Substitutions in a minibinder against a KY-like immunoglobulin-like domain

The target was a KY-like immunoglobulin-like domain-containing protein from Rhabditida nematodes. Its binding site spanned several strands and a neighbouring loop.

Target sequence: MVPLPECASGEWGPAKATRLFGLRPVSHTDAIINAGRSVDIKFRMTKPLCEVVAALHRNRTDDRMLQNCCRTVLKGDQVSILIDFPEEGQYGLDIYTRQDEQLVNGRQLLTHCCKYLIHSRNC

Starting binder sequence: SSDEEEVEEFYNAFSEEEVKEAVEEAREAARKEGVAKLAKLTYRSRGGNELTLFIRIDPNGRIERFMVEVENKRAREKLRKKYRKLLKRLR

Folding the sequences together gives this model.
């Protein structure tokens, strides 16, 4: 068993709560993902979701999420989270869902349902 | 000059009160449900360009991370500095 690294949340990998908040893992069921320069992480929607947001951060860096590394594609009931890693290293990926269709005062609130640790290595 | 106007427009897109309200709503929901939340604020400029501010609130209601998503690099850098400072005060 590979030990989990330090993480702000302490909750790792797909769980029964992941399905409760609308996603079932298809491609990656373990908390730790070993990837090259990119990865395609697939889920099936278990509820009608308005939005899926994937937020990537480099572990042990500042308080920012990375921009332009991560894209979510919804096709039918399948969700693909496509990541192009900017460099080798250890990353945290947080996945959030929203079932509500309407904005409240120009803003939205999404619920965390899954966290992966990703080791990105030179291919 | 029009780039500087858009940067200023984005800099003022969300008032401190709007950001605080979004954080407090997320904080309340996170604590009540025992799960992390992601607050999302979106603004569209007069030129049709988009700014999105994401704020992650952990299950205990603490501000953990944020992201400024905007194509304009100068606006992005200025807003990252602004919101890092603001969110530190709101912690």

The binder's first strand paired with the target strand around Gln108 to His112. Its second lay over target Val53 and Tyr96, and its third strand and third helix met the target loop from Asp63 to Gln67. All structures and binding outcomes here were predicted by computation, and none was measured. Each trial substituted binder residues in the best design so far and was compared with that design.

Trial 1 was Thr42Leu/Arg76His. Thr42, on the first strand, grazed target Gly106, and Arg76, on the third helix, hydrogen-bonded to and packed against target Gln67. Predicted binding was unchanged, and the starting design was retained. Leu42 found no steady partner and His76 only brushed Gln67, suggesting that the arginine's bond was dispensable here.

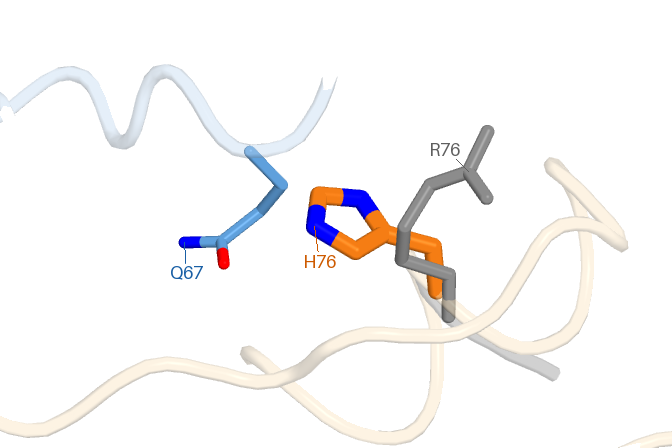
Arg76His near target Gln67, with the old side chain in gray, the new one in orange and target residues in blue. Each close-up shows one of several predicted models, with close polar atoms joined by dashes; the description keeps to bonds found in a majority of the models.

Trial 2, Leu38Trp/Leu41Glu, stayed on the first strand. Leu38 rested on target Val53 and Tyr96 and made a backbone hydrogen bond to target Leu110, while Leu41 lay against target Arg107. The pair was predicted to impair binding severely and was dropped. Trp38 kept those contacts and also reached target Ala55 and Met65, and Glu41 touched Arg107 without forming a salt bridge. The bulky indole may have strained the fit, though either substitution could have been responsible.

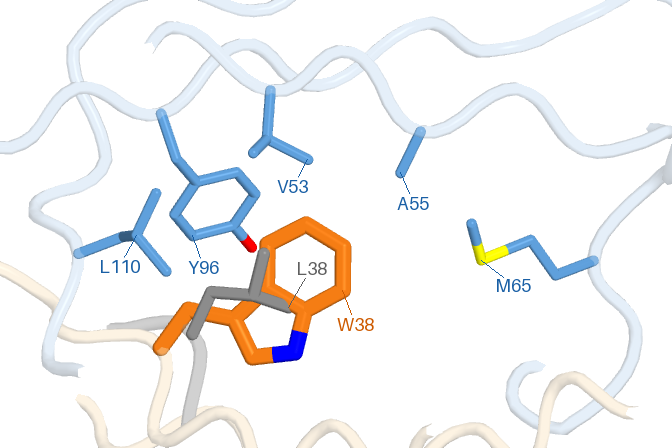
Leu38Trp among target Val53, Ala55, Met65, Tyr96 and Leu110.

Trial 3 introduced Lys40Phe/Arg84Phe. Lys40, on the first strand, formed a salt bridge with target Glu51 and hydrogen-bonded to target Gln108. Arg84, on the third helix, paired with target Asp63, close to target Arg64. Predicted binding was greatly reduced, so neither was kept. Phe40 held its backbone bond and packed against target Gln108 and Leu110, but Phe84 had no steady contact. Hydrophobic packing apparently could not replace the lost salt bridges.

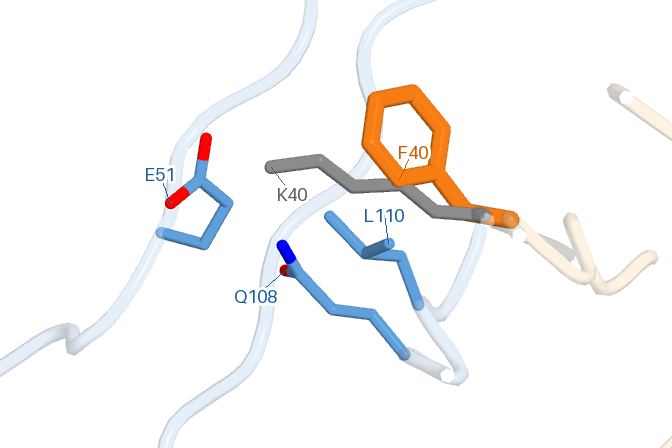
Lys40Phe beside target Glu51, Gln108 and Leu110.

Trial 4 reversed charges with Glu25Arg/Arg80Glu. Glu25, on the second helix, formed a salt bridge with target Arg107, and Arg80, on the third, sat near the like charge of target Arg64. The variant was predicted to bind more tightly and became the best design so far. Glu80 now paired with Arg64, while Arg25 gave up its bridge and only skimmed target Leu109. Turning repulsion into attraction was the likeliest explanation, although the substitutions were not tested separately.

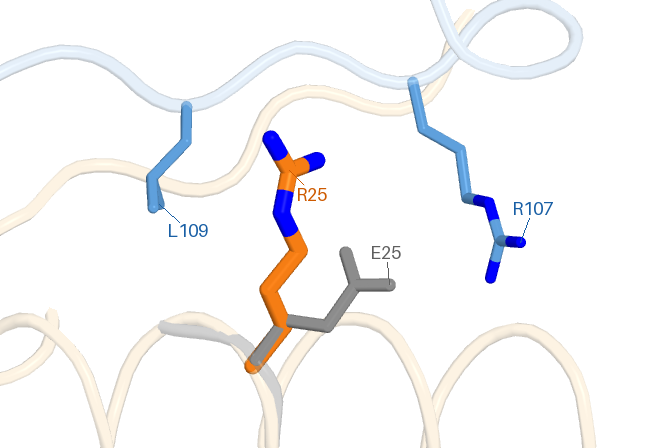
Glu25Arg near target Arg107 and Leu109.

Trial 5 added Arg56His/Glu69Asp. Arg56, on the second strand, formed a salt bridge with target Asp94 and both hydrogen-bonded to and packed against target Tyr96. Glu69, on the third strand, hardly reached target Gln67. Predicted binding was improved, and both were carried forward. His56 lost the bridge but kept its hold on Tyr96, Asp69 hydrogen-bonded to Gln67, and binder Glu18 settled against target Arg107. The shorter side chains may have placed their polar groups with less loss of freedom, but their separate shares were unknown.

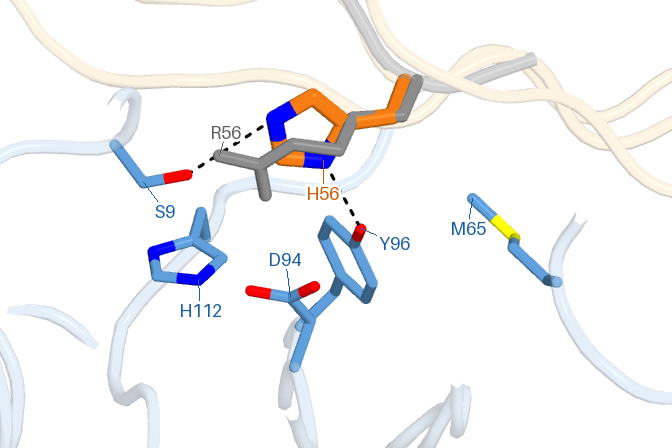
Arg56His with target Tyr96, Asp94 and their neighbours.

In trial 6, Leu38Phe/Met67Val, the outgoing Leu38 nestled against target Val53, Tyr96 and Leu110, and Met67, on the third strand, lay along target Met65 and Gln67. This was predicted to destabilize the complex sharply and was rejected. Phe38 kept leucine's partners, while Val67 reached only Met65. Binder Phe54 left Val53, and binder Phe66 lost its backbone bond to target Asp63. A rigid ring or a shorter, branched side chain may have shifted the sheet.

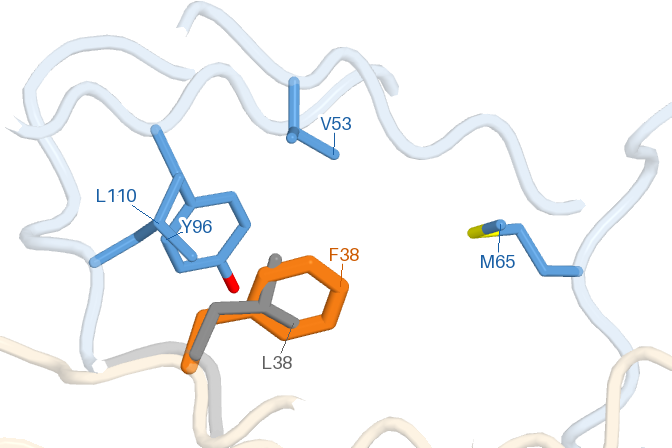
Leu38Phe among target Val53, Met65, Tyr96 and Leu110.

Trial 7 tested Glu18His/Phe54Trp. Glu18, on the second helix, formed a salt bridge with target Arg107, and Phe54, on the second strand, covered target Val53. The variant was predicted to bind far more weakly and was discarded. His18 scarcely met Arg107. Trp54 still touched Val53, but binder Phe66 lost its backbone bonds to target Asp63 and Met65. The larger ring perhaps pushed that loop away, compounding the lost charge pair.

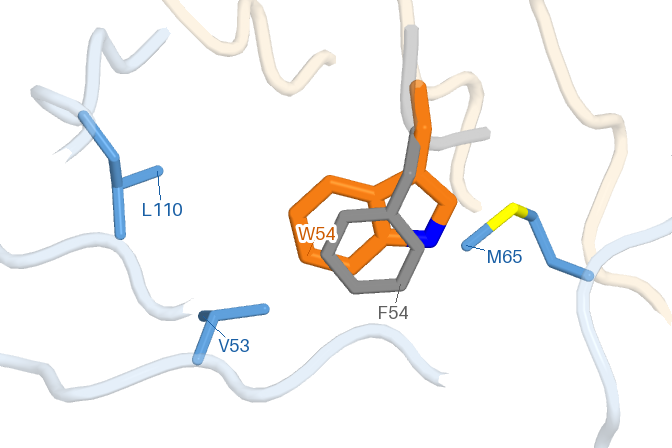
Phe54Trp beside target Val53, Met65 and Leu110.

Trial 8, Ser2Pro/Glu16Asp, altered residues in the first and second helices that had no steady contact with the target. Predicted binding stayed about the same, and the pair was not adopted. Neither new residue engaged the target, which probably explained the indifference.

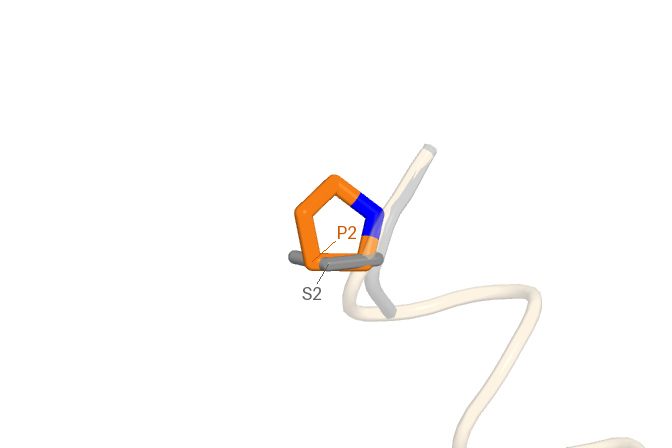
Ser2Pro, with no target residue close enough to draw.

Trial 9 combined Leu38Tyr/Thr42Leu. Leu38 sat against target Val53, Tyr96 and Leu110, and Thr42 by now made a backbone hydrogen bond to target Gly106. A steep reduction in predicted binding ruled the variant out. Tyr38 extended to target Met65 and Leu42 kept the Gly106 bond, but binder Phe54 again lost Val53. Since Thr42Leu had been tolerated in trial 1, crowding by the aromatic ring was the more plausible cause.

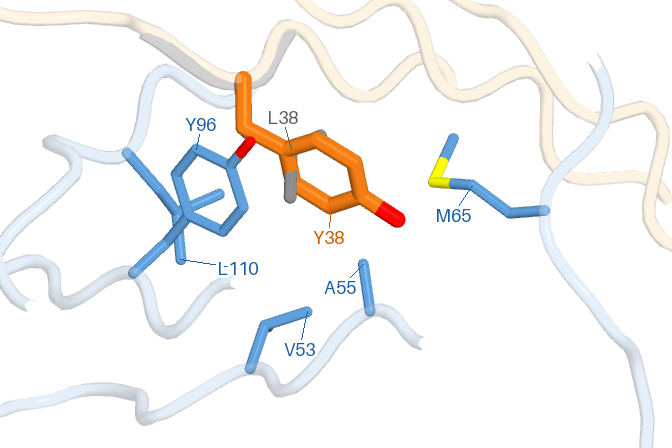
Leu38Tyr among target Val53, Ala55, Met65, Tyr96 and Leu110.

Trial 10 was Ala39Glu/Leu41Ala, on the first strand. Ala39 lightly touched target Gln108 and Leu109, and Leu41 grazed target Gly106 and Arg107. The substitutions were predicted to impair binding and were set aside. Both new residues packed against Arg107, and Glu39 formed a salt bridge with it. However, binder Glu21 lost its own bridge to Arg107 and binder Thr42 its bond to Gly106, so the new contacts seemed to come at the expense of existing ones.

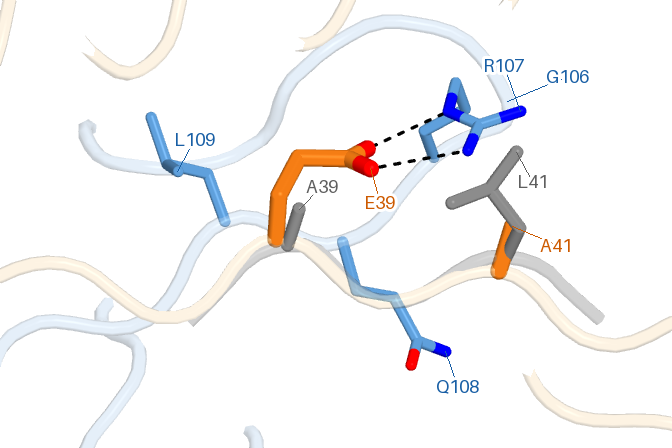
Ala39Glu/Leu41Ala along target Gly106, Arg107, Gln108 and Leu109.

Trial 11 made Thr42Ser/Asp58Ser. Thr42 bonded through its backbone to target Gly106, and Asp58, in a loop, brushed target Ala8. The pair was predicted to leave binding essentially unchanged and was not kept. Ser42 preserved the bond and Ser58 had no steady contact. Position 42 seemed to contribute mainly through its backbone.

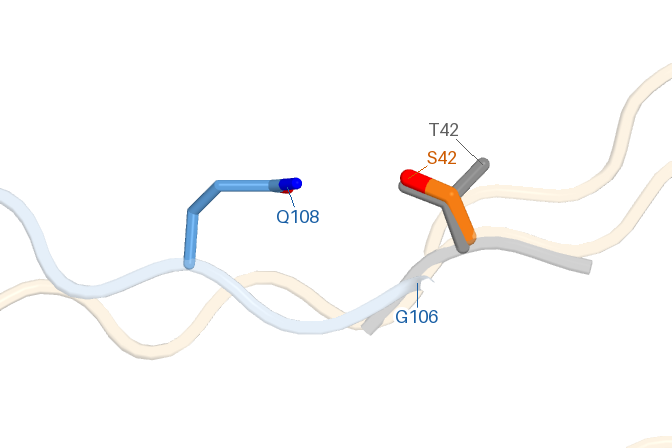
Thr42Ser near target Gly106 and Gln108.

In trial 12, Arg25His/Asp69Lys, the outgoing Arg25 lay against target Leu109, and Asp69 hydrogen-bonded to target Gln67. Predicted binding was reduced, and the best design so far stood. His25 only skimmed target Arg107 and Leu109, Lys69 lost the hydrogen bond, and binder Glu18 lost its bridge to Arg107. Either polar loss could have accounted for the decline.

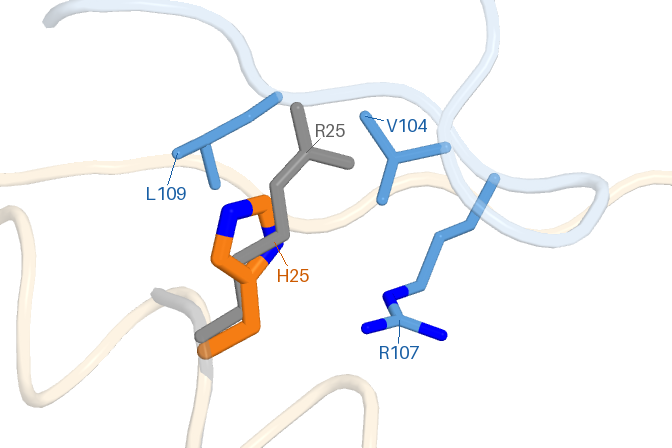
Arg25His near target Val104, Arg107 and Leu109.

Trial 13 changed the third strand with Phe66Asn/Asp69Glu. Phe66 packed against target Asp63 and made backbone bonds to it and to target Met65, while Asp69 bonded to target Gln67. The variant was predicted to bind more weakly and was dropped. Neither new residue held a steady contact, and binder Val70 and Arg76 also let go of Gln67. This edge seemed to have loosened, perhaps because asparagine supports a strand less well than phenylalanine, or because glutamate was too long.

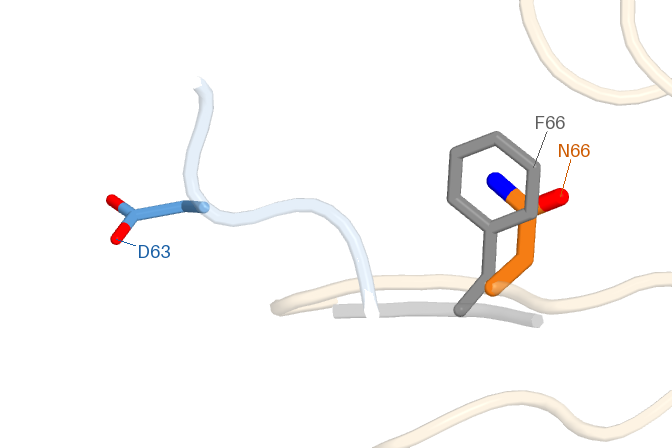
Phe66Asn beside target Asp63.

Trial 14 was Arg25Leu/Leu41Thr. Arg25 rested on target Leu109, and Leu41 was marginally in touch with target Gly106 and Arg107. No appreciable change in binding was predicted, so the best design so far remained. Leu25 packed against target Val104, and Thr41 grazed Arg107. Binder Glu18 traded its salt bridge with Arg107 for a hydrogen bond involving the backbone. Gains and losses may have balanced, and position 25 appeared not to need a positive charge.

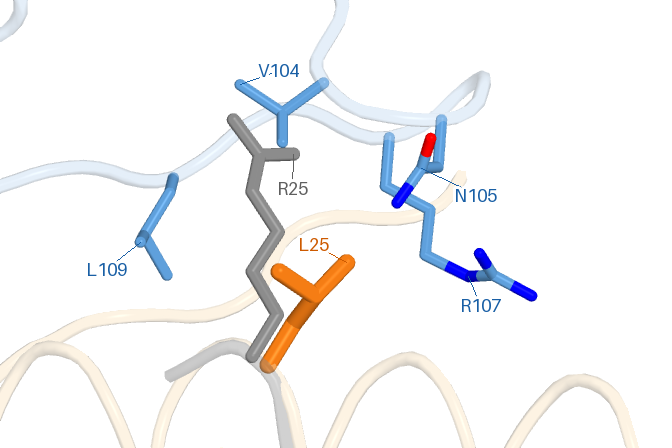
Arg25Leu near target Val104, Asn105, Arg107 and Leu109.

Trial 15 introduced Leu38Asp/Lys40Arg. Leu38 packed against target Val53, Tyr96 and Leu110, and Lys40 formed a salt bridge with target Glu51. The pair was predicted to destabilize the complex greatly and was rejected. Asp38 hydrogen-bonded to Tyr96 but lost Val53, and Arg40 kept the bridge while approaching the like charge of target Arg98. Placing a carboxylate in a hydrophobic patch was probably costly, and repulsion may have added to it.

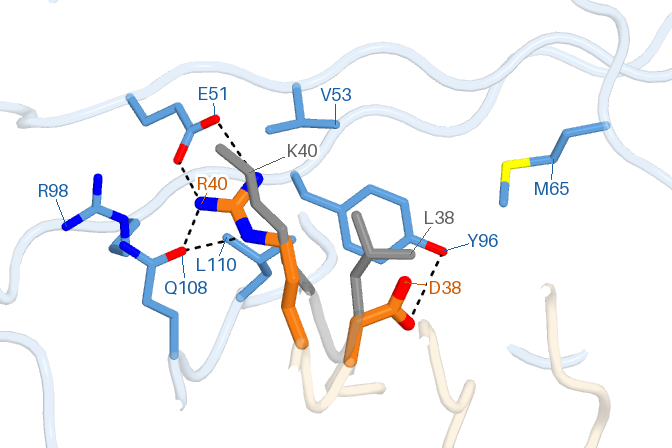
Leu38Asp/Lys40Arg with target Glu51, Val53, Tyr96, Arg98 and Leu110.

Trial 16 tested Leu41Lys/Met67Tyr. Leu41 brushed target Gly106 and Arg107, and Met67 lay along target Met65 and Gln67. Weaker binding was predicted, and neither substitution was kept. Lys41 had no steady contact, Tyr67 retained only Met65, and binder Glu18 disengaged from Arg107. A positive charge near Arg107 may have been unwelcome, and tyrosine may have followed the loop less well than flexible methionine.

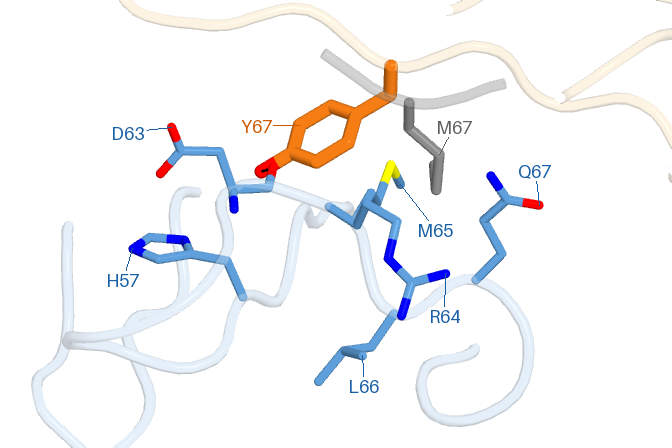
Met67Tyr beside the target loop from Asp63 to Gln67.

Trial 17 was Ala39Phe/Val68Phe. Ala39 lightly touched target Gln108 and Leu109, and Val68, on the third strand, grazed target Gln67. Predicted binding was reduced, and the pair was discarded. Phe39 packed against target Arg107, while Phe68 still hardly met Gln67. As with Glu39, binder Glu21 lost its bridge to Arg107, suggesting that larger residues at position 39 disturbed that pairing.

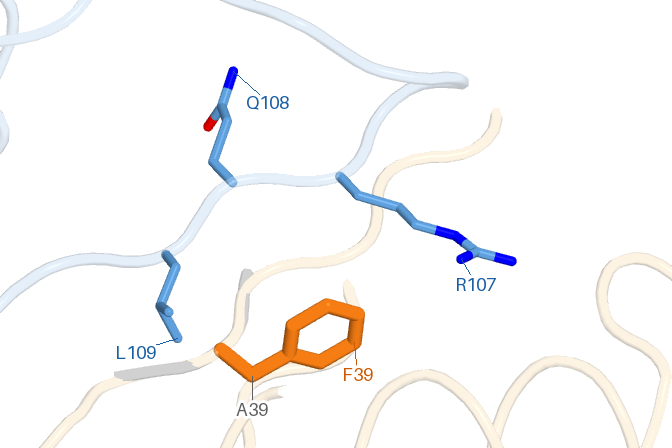
Ala39Phe beside target Arg107, Gln108 and Leu109.

The best design overall came from trial 5. It carried Glu25Arg/Arg56His/Glu69Asp/Arg80Glu and was predicted to bind more tightly than the starting design, with a confidently modelled interface.

Final binder sequence: SSDEEEVEEFYNAFSEEEVKEAVERAREAARKEGVAKLAKLTYRSRGGNELTLFIHIDPNGRIERFMVDVENKRAREKLEKKYRKLLKRLR

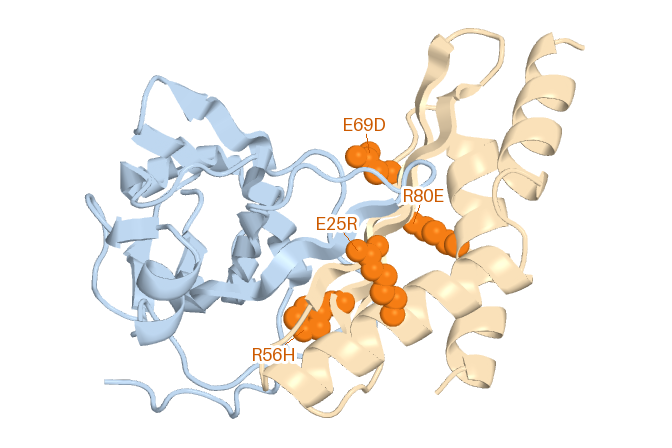
The final complex, with the target in pale blue, the binder in pale orange and side chains that differ from the start as orange spheres.

Because substitutions came in pairs, preferences at single positions remained inferences. The predictions favored a binder strand paired with the target backbone from Gly106 to His112, with binder Leu38 and Phe54 covering the hydrophobic patch around target Val53. Every variant with an aromatic ring or aspartate at position 38 had much weaker predicted binding, as did the one with tryptophan at 54. Along the target loop, they favored binder Phe66 for backbone pairing, flexible Met67 against target Met65 and short Asp69 at target Gln67, with compact His56 nearby on target Tyr96.

Around this core, the predictions favored matched charges: binder Lys40 at target Glu51, Glu80 at target Arg64, Arg84 at target Asp63, and Glu18 and Glu21 near target Arg107. Binder positions 25, 42 and 76 tolerated some variation. The features to avoid were bulk or charge at binder position 38, residues larger than alanine at 39, charge at 41, and positive side chains crowding the target's arginines.